Nanobody design against a bacterial single-stranded DNA-binding protein

The starting design was a 116-residue nanobody that sat with all three CDR loops against single-stranded DNA-binding protein from Pseudomonadota. All structures and binding effects here were computed and would need confirming by experiment.

Target sequence: MSNDFRGEGNLGAQPTLKKVLVDGEPHSVAELRIFFDRFKSDGQGGYVPNGGFWLTGSIWDQRAEACVEHLQRGARVHAIGELVQETWIDRETGDERSEFKLNLDAVYPSLVKIEAVRFKPKREAPPAAGA

Starting nanobody: EVKLVESGGGLVQPGGSLRLSCAASGSISSFYGMGWYRQTPGKQRDLVADIFVYDGPYYGDSVKGRFTISRDNTKNTVYLQMNSLKPEDTAVYYCYGEVSPGNDYWGQGTQVTVSS

Backbone model:
Amino acid sequence: MSNDFRGEGNLGAQPTLKKVLVDGEPHSVAELRIFFDRFKSDGQGGYVPNGGFWLTGSIWDQRAEACVEHLQRGARVHAIGELVQETWIDRETGDERSEFKLNLDAVYPSLVKIEAVRFKPKREAPPAAGA
Amino acid sequence: EVKLVESGGGLVQPGGSLRLSCAASGSISSFYGMGWYRQTPGKQRDLVADIFVYDGPYYGDSVKGRFTISRDNTKNTVYLQMNSLKPEDTAVYYCYGEVSPGNDYWGQGTQVTVSS
Repeated sequence: MSNDFRGEGNLGAQPTLKKVLVDGEPHSVAELRIFFDRFKSDGQGGYVPNGGFWLTGSIWDQRAEACVEHLQRGARVHAIGELVQETWIDRETGDERSEFKLNLDAVYPSLVKIEAVRFKPKREAPPAAGA
Repeated sequence: EVKLVESGGGLVQPGGSLRLSCAASGSISSFYGMGWYRQTPGKQRDLVADIFVYDGPYYGDSVKGRFTISRDNTKNTVYLQMNSLKPEDTAVYYCYGEVSPGNDYWGQGTQVTVSS
């Protein structure tokens, strides 16, 4: 069983990328700070803001590099992953602290916030082998 | 129906100041975010400054420290105080408003010209 999370929100800052070693192997990880908004009806067919919450998410490897390359502050994304709680002892106060974070499986930009999309070139079929 | 109306543009000498205003009208009582973009002929619109519920004031690098954005939520109005103006600030300035995701509005633009 996992604590699956799916939400839509805006990036509060440019995604950050760092390289780390895991079992001696280099990996990329990106950190995304996302505000997951809520809206309520205004009674007239529209919607107005109704709070929200921040979560920080981590995403790995090729997905991490794509996030940093293609996303920026203010980008609207759909985030899918696992909600986890990190707990630690505050070094200055000795108090137990906790924070919810996301282990992200995927991040997709919202189409309604995109002006243009350019896909990578379609792969050509390999040339017929000289067999 | 939402309308954004800019005012306060004009001609000013280098080093001078202008204050832009953008008032929202219509049935909408609040905005998720509001801000300012600018465009020079032959170029794309550039973000100058904005304020969203998820972020404090944000400024483009070229205006940081010289421009100040502020918002009056009781009037659905956003302001841009432009100080220490330079010739490269010459552009049409557009008010931008987002009521909710995917529900964006643009003003008609107001010309700002900085020249001797």

Numbering runs sequentially along each chain, not by an antibody scheme. In CDR1, Y32 lay against target N10, D37, F39 and P49. In CDR2, Y54 packed near target F35 and W54, while D50, D55 and Y58 gathered around target R73. In CDR3, S100 and P101 met target F39, and E98 paired with target K113. Each candidate carried nanobody mutations made on the incumbent, the best design so far.

Y54H/D55E changed a tyrosine that packed on target N10, F35, W54 and G74, and an aspartate salt-bridged to target R73. The variant was dropped as a weaker predicted binder. It had no reliable pose, perhaps because the smaller, more polar histidine covered the aromatic patch poorly.

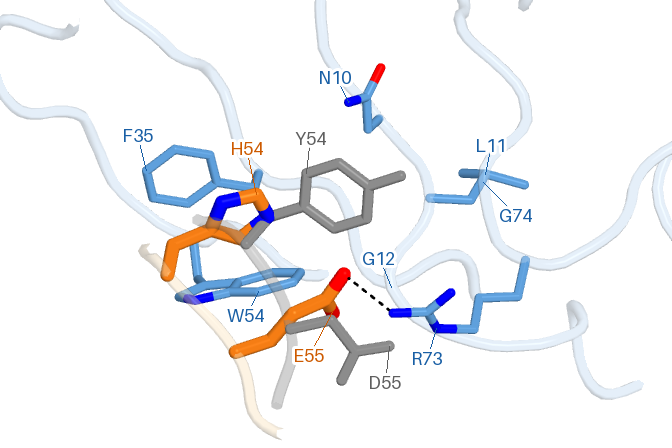
Y54H/D55E near target N10, F35, W54 and R73, with old side chains gray, new ones orange and target residues blue. The close-ups each come from a single predicted structure, whose polar contacts are dashed; the description keeps to bonds found in a majority of the models.

Y32D/D50L/Y58R replaced the ring hydrogen-bonded to target N10 and D37, along with two partners of target R73. The model expected binding to fall. No convincing placement emerged, and charge repulsion was a plausible cause: an aspartate would face target D37, and an arginine target R73.

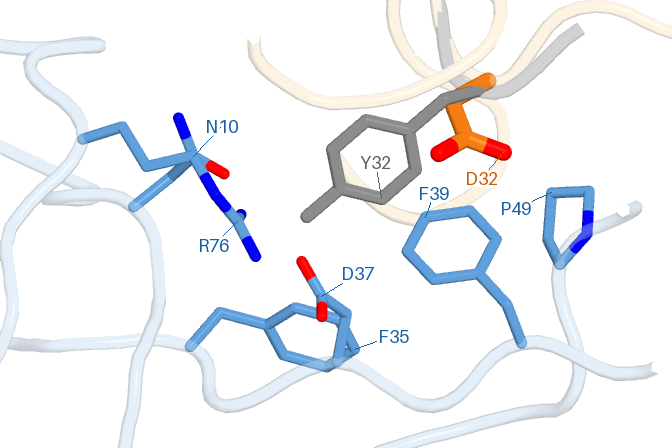
Y32D, overlaid on the incumbent's pose, near target N10, D37 and F39.

Y54D/G102N altered the tyrosine on target F35 and W54 and a glycine that grazed target V112 and K113. Predicted affinity declined. The pose was uncertain, though a small, charged aspartate seemed a poor substitute for a ring against aromatic neighbors.

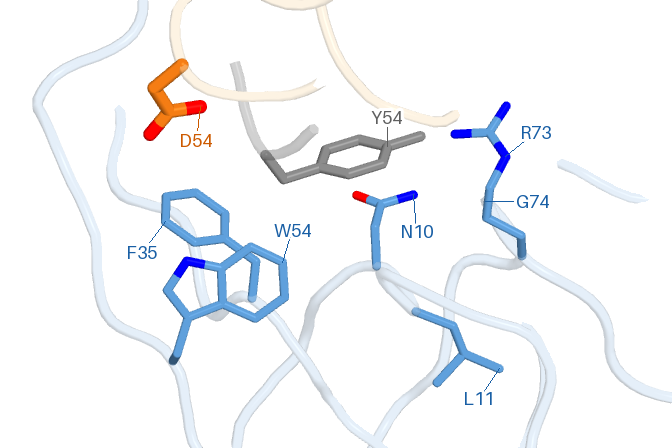
Y54D, overlaid on the incumbent's pose, near target F35 and W54.

D50L/E98T/S100K changed the acids paired with target R73 and K113 and the serine on target F39. Modelled recognition was poorer than the incumbent's. The nanobody found no settled position, possibly because two salt-bridging groups were gone and a positive charge had been added near a basic surface.

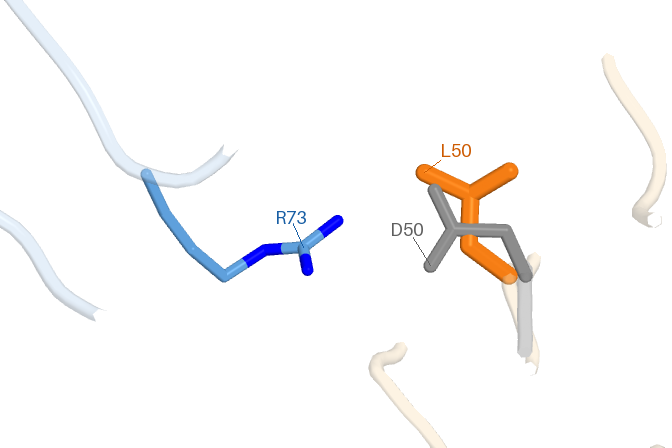
D50L, overlaid on the incumbent's pose, beside target R73.

S30V/F52Y changed a serine that brushed target V48 and P49 and a phenylalanine with no steady target contact. The variant seemed, by prediction, to bind more strongly and became the incumbent. V30 packed on both nonpolar residues, while Y52 still made no lasting contact. Better hydrophobic packing was the likelier explanation, although neither mutation was tried alone.

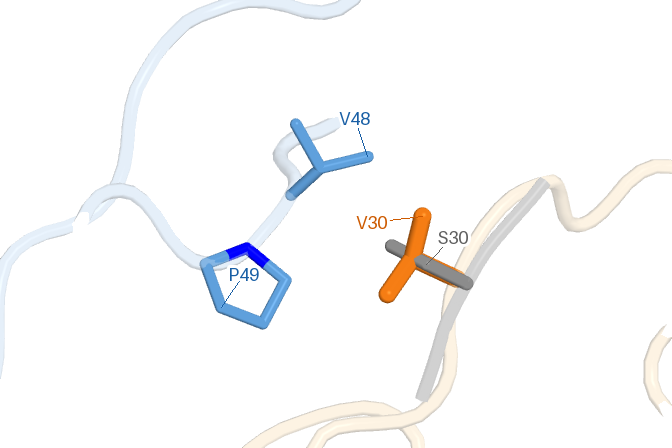
S30V beside target V48 and P49.

I28T/S100F/N103D changed the serine on target F39 and two residues without steady contacts. This variant was kept as a better predicted binder and became the incumbent. T28 hydrogen-bonded to target D42 and the G46 backbone and packed on Q44. Nanobody S29 and V30 gained hydrogen bonds to the target Y47 backbone, and S29 also packed on that residue. F100 lay against target F39, while D103 stayed free. The threonine hydroxyl may have secured CDR1 along this target loop, with the phenylalanine adding ring-to-ring packing.

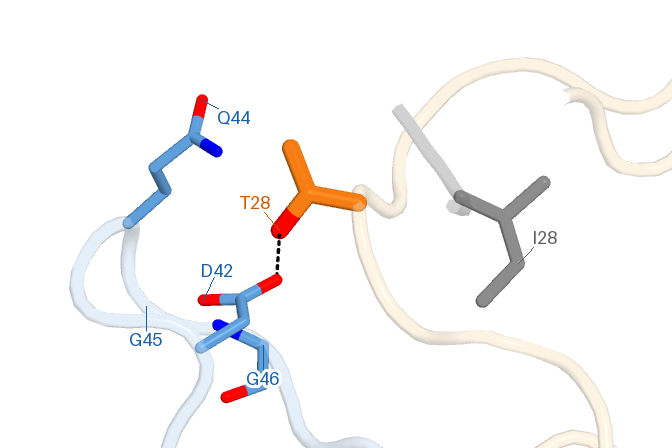
I28T beside target D42, Q44, G45 and G46.

S29A/Y58L changed the serine bonded to the target Y47 backbone and the tyrosine on target R73. The model expected binding to fall sharply. No dependable pose remained. Alanine has no hydroxyl to offer and leucine no flat face for an arginine, so either loss could have mattered.

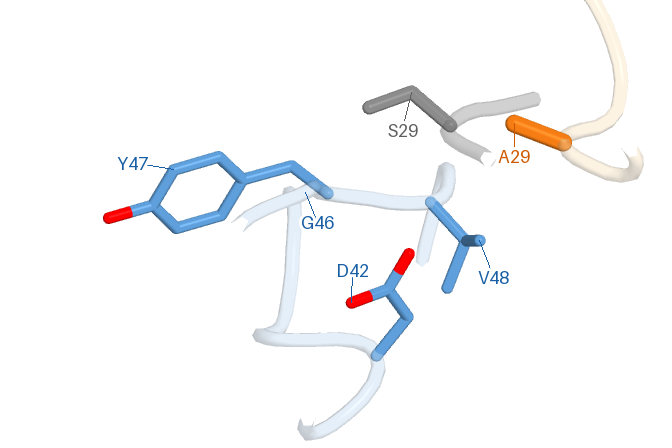
S29A near target G46, Y47 and V48.

S29N/P101V changed the same serine on target Y47 and the proline packed on target F39 and R76. Computed affinity declined steeply. The complex could not be placed reliably. Asparagine may have been too long for the serine's hydrogen bond, or CDR3 may have needed proline's rigidity.

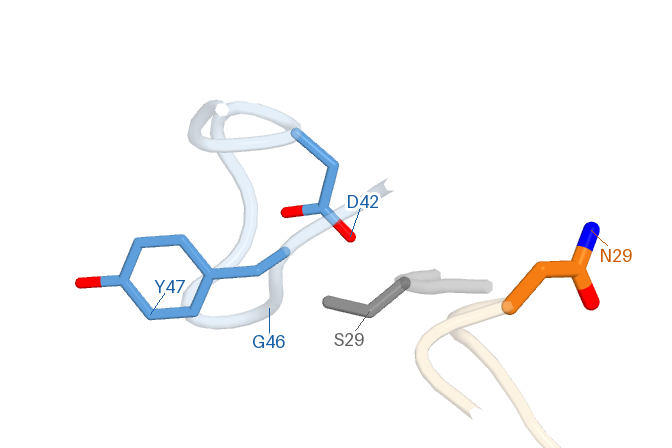
S29N near target D42, G46 and Y47.

D50I/E98D altered the salt-bridge partners of target R73 and K113. Predicted recognition was far poorer than the incumbent's. There was no trustworthy pose to inspect, but isoleucine cannot pair with a charge, and the shorter aspartate might have fallen short of the lysine.

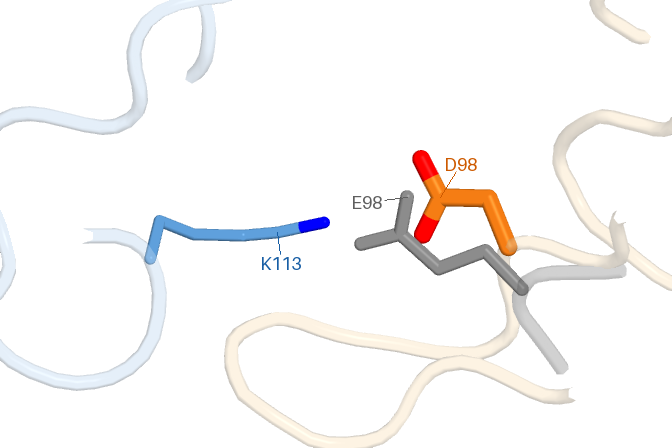
E98D, overlaid on the incumbent's pose, beside target K113.

Y54Q/D104Y changed the tyrosine on target N10, F35 and W54 and an aspartate at the fringe of target K113. In the model, the variant seemed to bind much less strongly. Its placement was unresolved. As with histidine and aspartate at position 54, the loss of a broad ring was a possible cause.

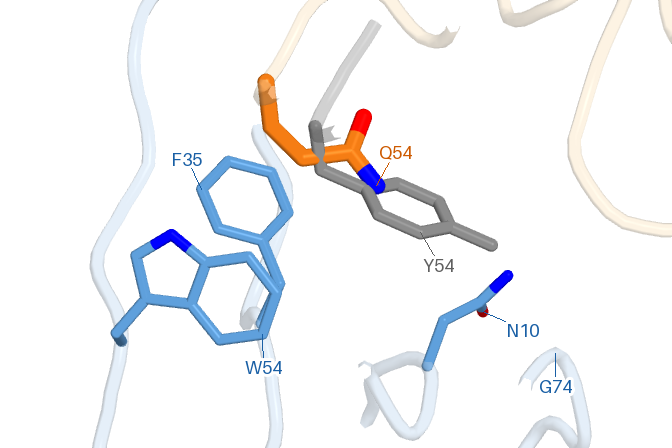
Y54Q near target N10, F35 and W54.

Y32F/G102Y changed the tyrosine that hydrogen-bonded to target N10 and packed on D37 and F39, and the glycine just reaching target V112. The variant was a keeper, predicted to bind better, and took over as incumbent. F32 kept the packing without the hydrogen bond. Y102 hydrogen-bonded to target E8 and S110 and also packed on them and on R76, V112 and K113. This new patch probably outweighed the lost bonds, which included the salt bridge from nanobody D55 to target R73.

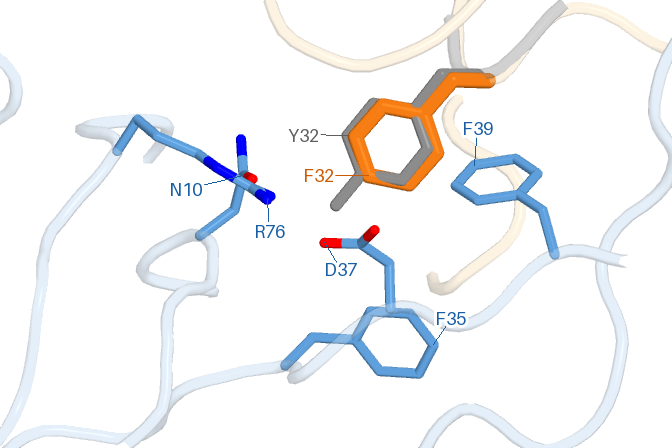
Y32F near target N10, D37 and F39.

V30N/F100I changed the valine on target Y47, V48 and P49 and the phenylalanine on target F39 and Y47. The model expected a large fall in binding. The pose shifted: N30 only skimmed target P49, I100 lay on target Y47 and V48 but left F39, and nanobody T28 lost its hold on the target loop. The nonpolar contacts at 30 and 100 may therefore have helped keep CDR1 aligned.

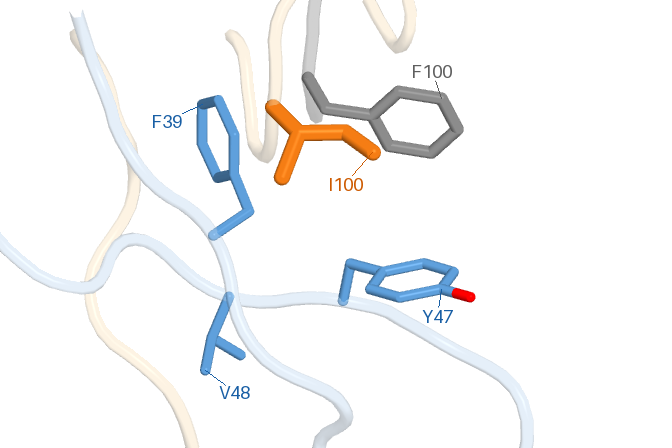
F100I near target F39, Y47 and V48.

T28Y/D50N/V53L changed the threonine on target D42, Q44 and G46, the aspartate paired with target R73, and a valine on target P49. Predicted affinity declined markedly. No clear pose formed. The bulkier side chains might have crowded the interface, and asparagine lacked the charge for a salt bridge.

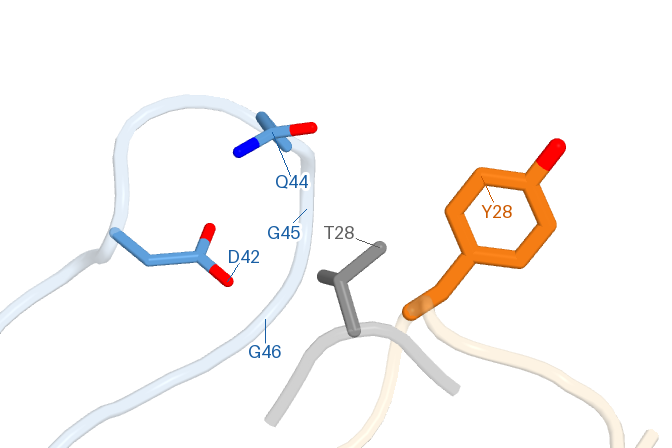
T28Y, overlaid on the incumbent's pose, near target D42, Q44 and G46.

T28I/F100S/Y102G restored the starting residues at positions touching the target's D42 loop, its F39 and Y47 rings, and its patch around E8 and S110. Computed recognition was far poorer than the incumbent's. I28 made no steady contact, S100 touched only target F39, and G102 hardly reached target V112. The hydrogen bonds from nanobody S29 and V30 to target Y47 vanished too, suggesting that they depended on support from the reverted residues.

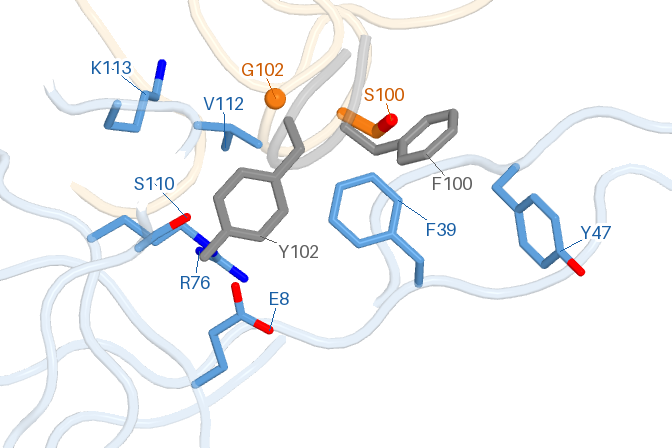
Y102G/F100S near target E8, F39, Y47, R76, S110, V112 and K113.

T28L/F32I changed the threonine bonded to target D42 and G46 and the ring on target N10, D37 and F39. The variant seemed to be a much weaker binder in the prediction. It lacked a credible pose. Leucine could not supply the threonine's side-chain hydrogen bonds, and branched isoleucine probably fitted a ring's space badly.

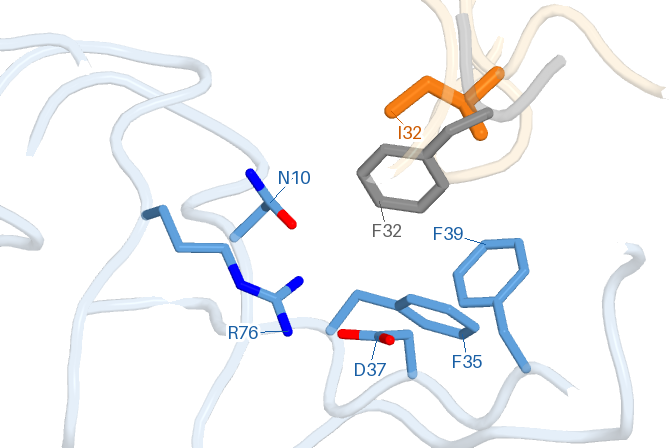
F32I near target N10, D37 and F39.

Y58K/Y96L changed the tyrosine on target R73 and another that only grazed target K113. The variant was dropped, with far worse predicted binding. Its position was ill-defined. Lysine may have repelled the arginine, while the slight contact at 96 explained little.

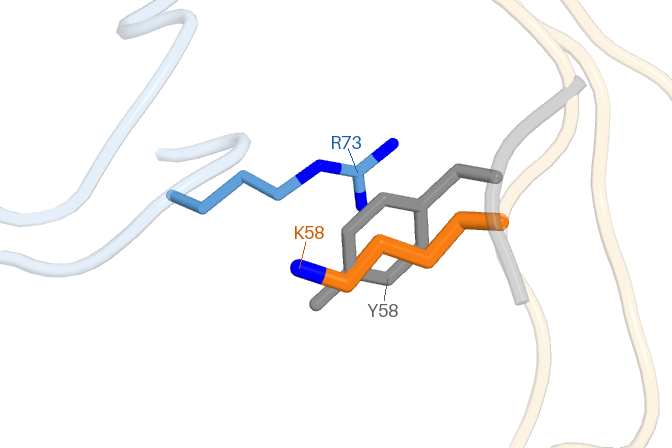
Y58K beside target R73.

T28H/S29I/Y54H changed two hydroxyl-bearing residues on the target loop from D42 to Y47 and the tyrosine on target F35 and W54. The model expected binding to drop steeply. No firm pose was found, plausibly because two separate parts of the interface were disturbed at once.

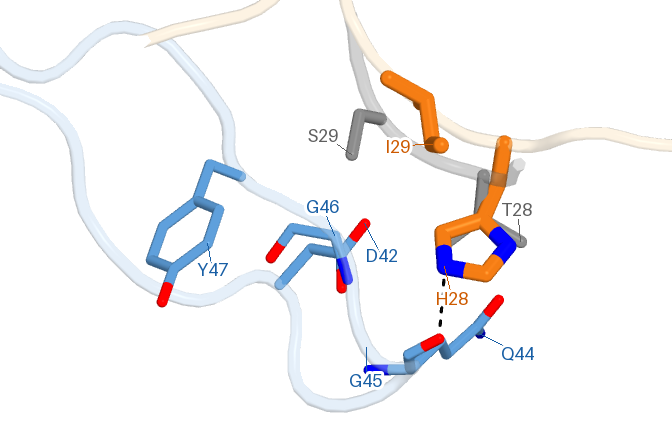
T28H/S29I near target D42, Q44, G46 and Y47.

The best design overall was the Y32F/G102Y candidate, carrying I28T/S30V/Y32F/F52Y/S100F/G102Y/N103D relative to the start. It was predicted to bind far better than the starting nanobody, with moderate confidence in the interface.

Final nanobody: EVKLVESGGGLVQPGGSLRLSCAASGSTSVFFGMGWYRQTPGKQRDLVADIYVYDGPYYGDSVKGRFTISRDNTKNTVYLQMNSLKPEDTAVYYCYGEVFPYDDYWGQGTQVTVSS

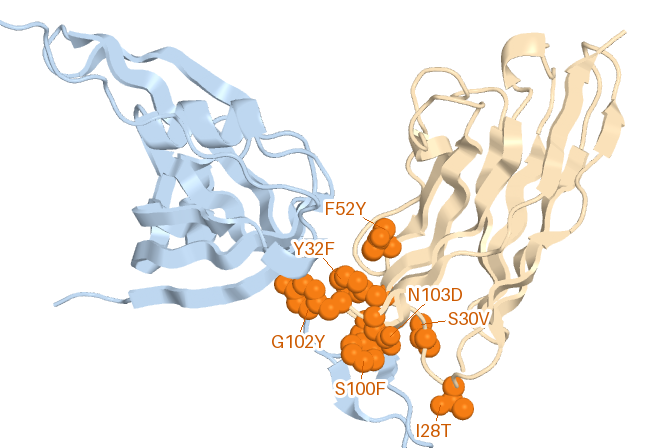
The final complex, with the target pale blue, the nanobody pale orange and side chains that differ from the start as orange spheres.

The predictions favored small hydroxyl-bearing residues at nanobody positions 28 and 29 and a valine at 30, laid along the target loop from D42 to P49. They favored aromatic rings at 32 and 100 against target F39, supported by P101, and tyrosines at 54 against target F35 and W54 and at 102 against the patch around target E8, S110 and V112. Target R73 was best met by nanobody D50 and Y58, and target K113 by an acid, D104 in the final design. The changes to avoid were bulky or nonpolar residues at 28 and 29, smaller replacements for the rings, loss of the charge at 50, and positive residues near target R73. Because every candidate combined mutations, these preferences remained inferences about individual positions.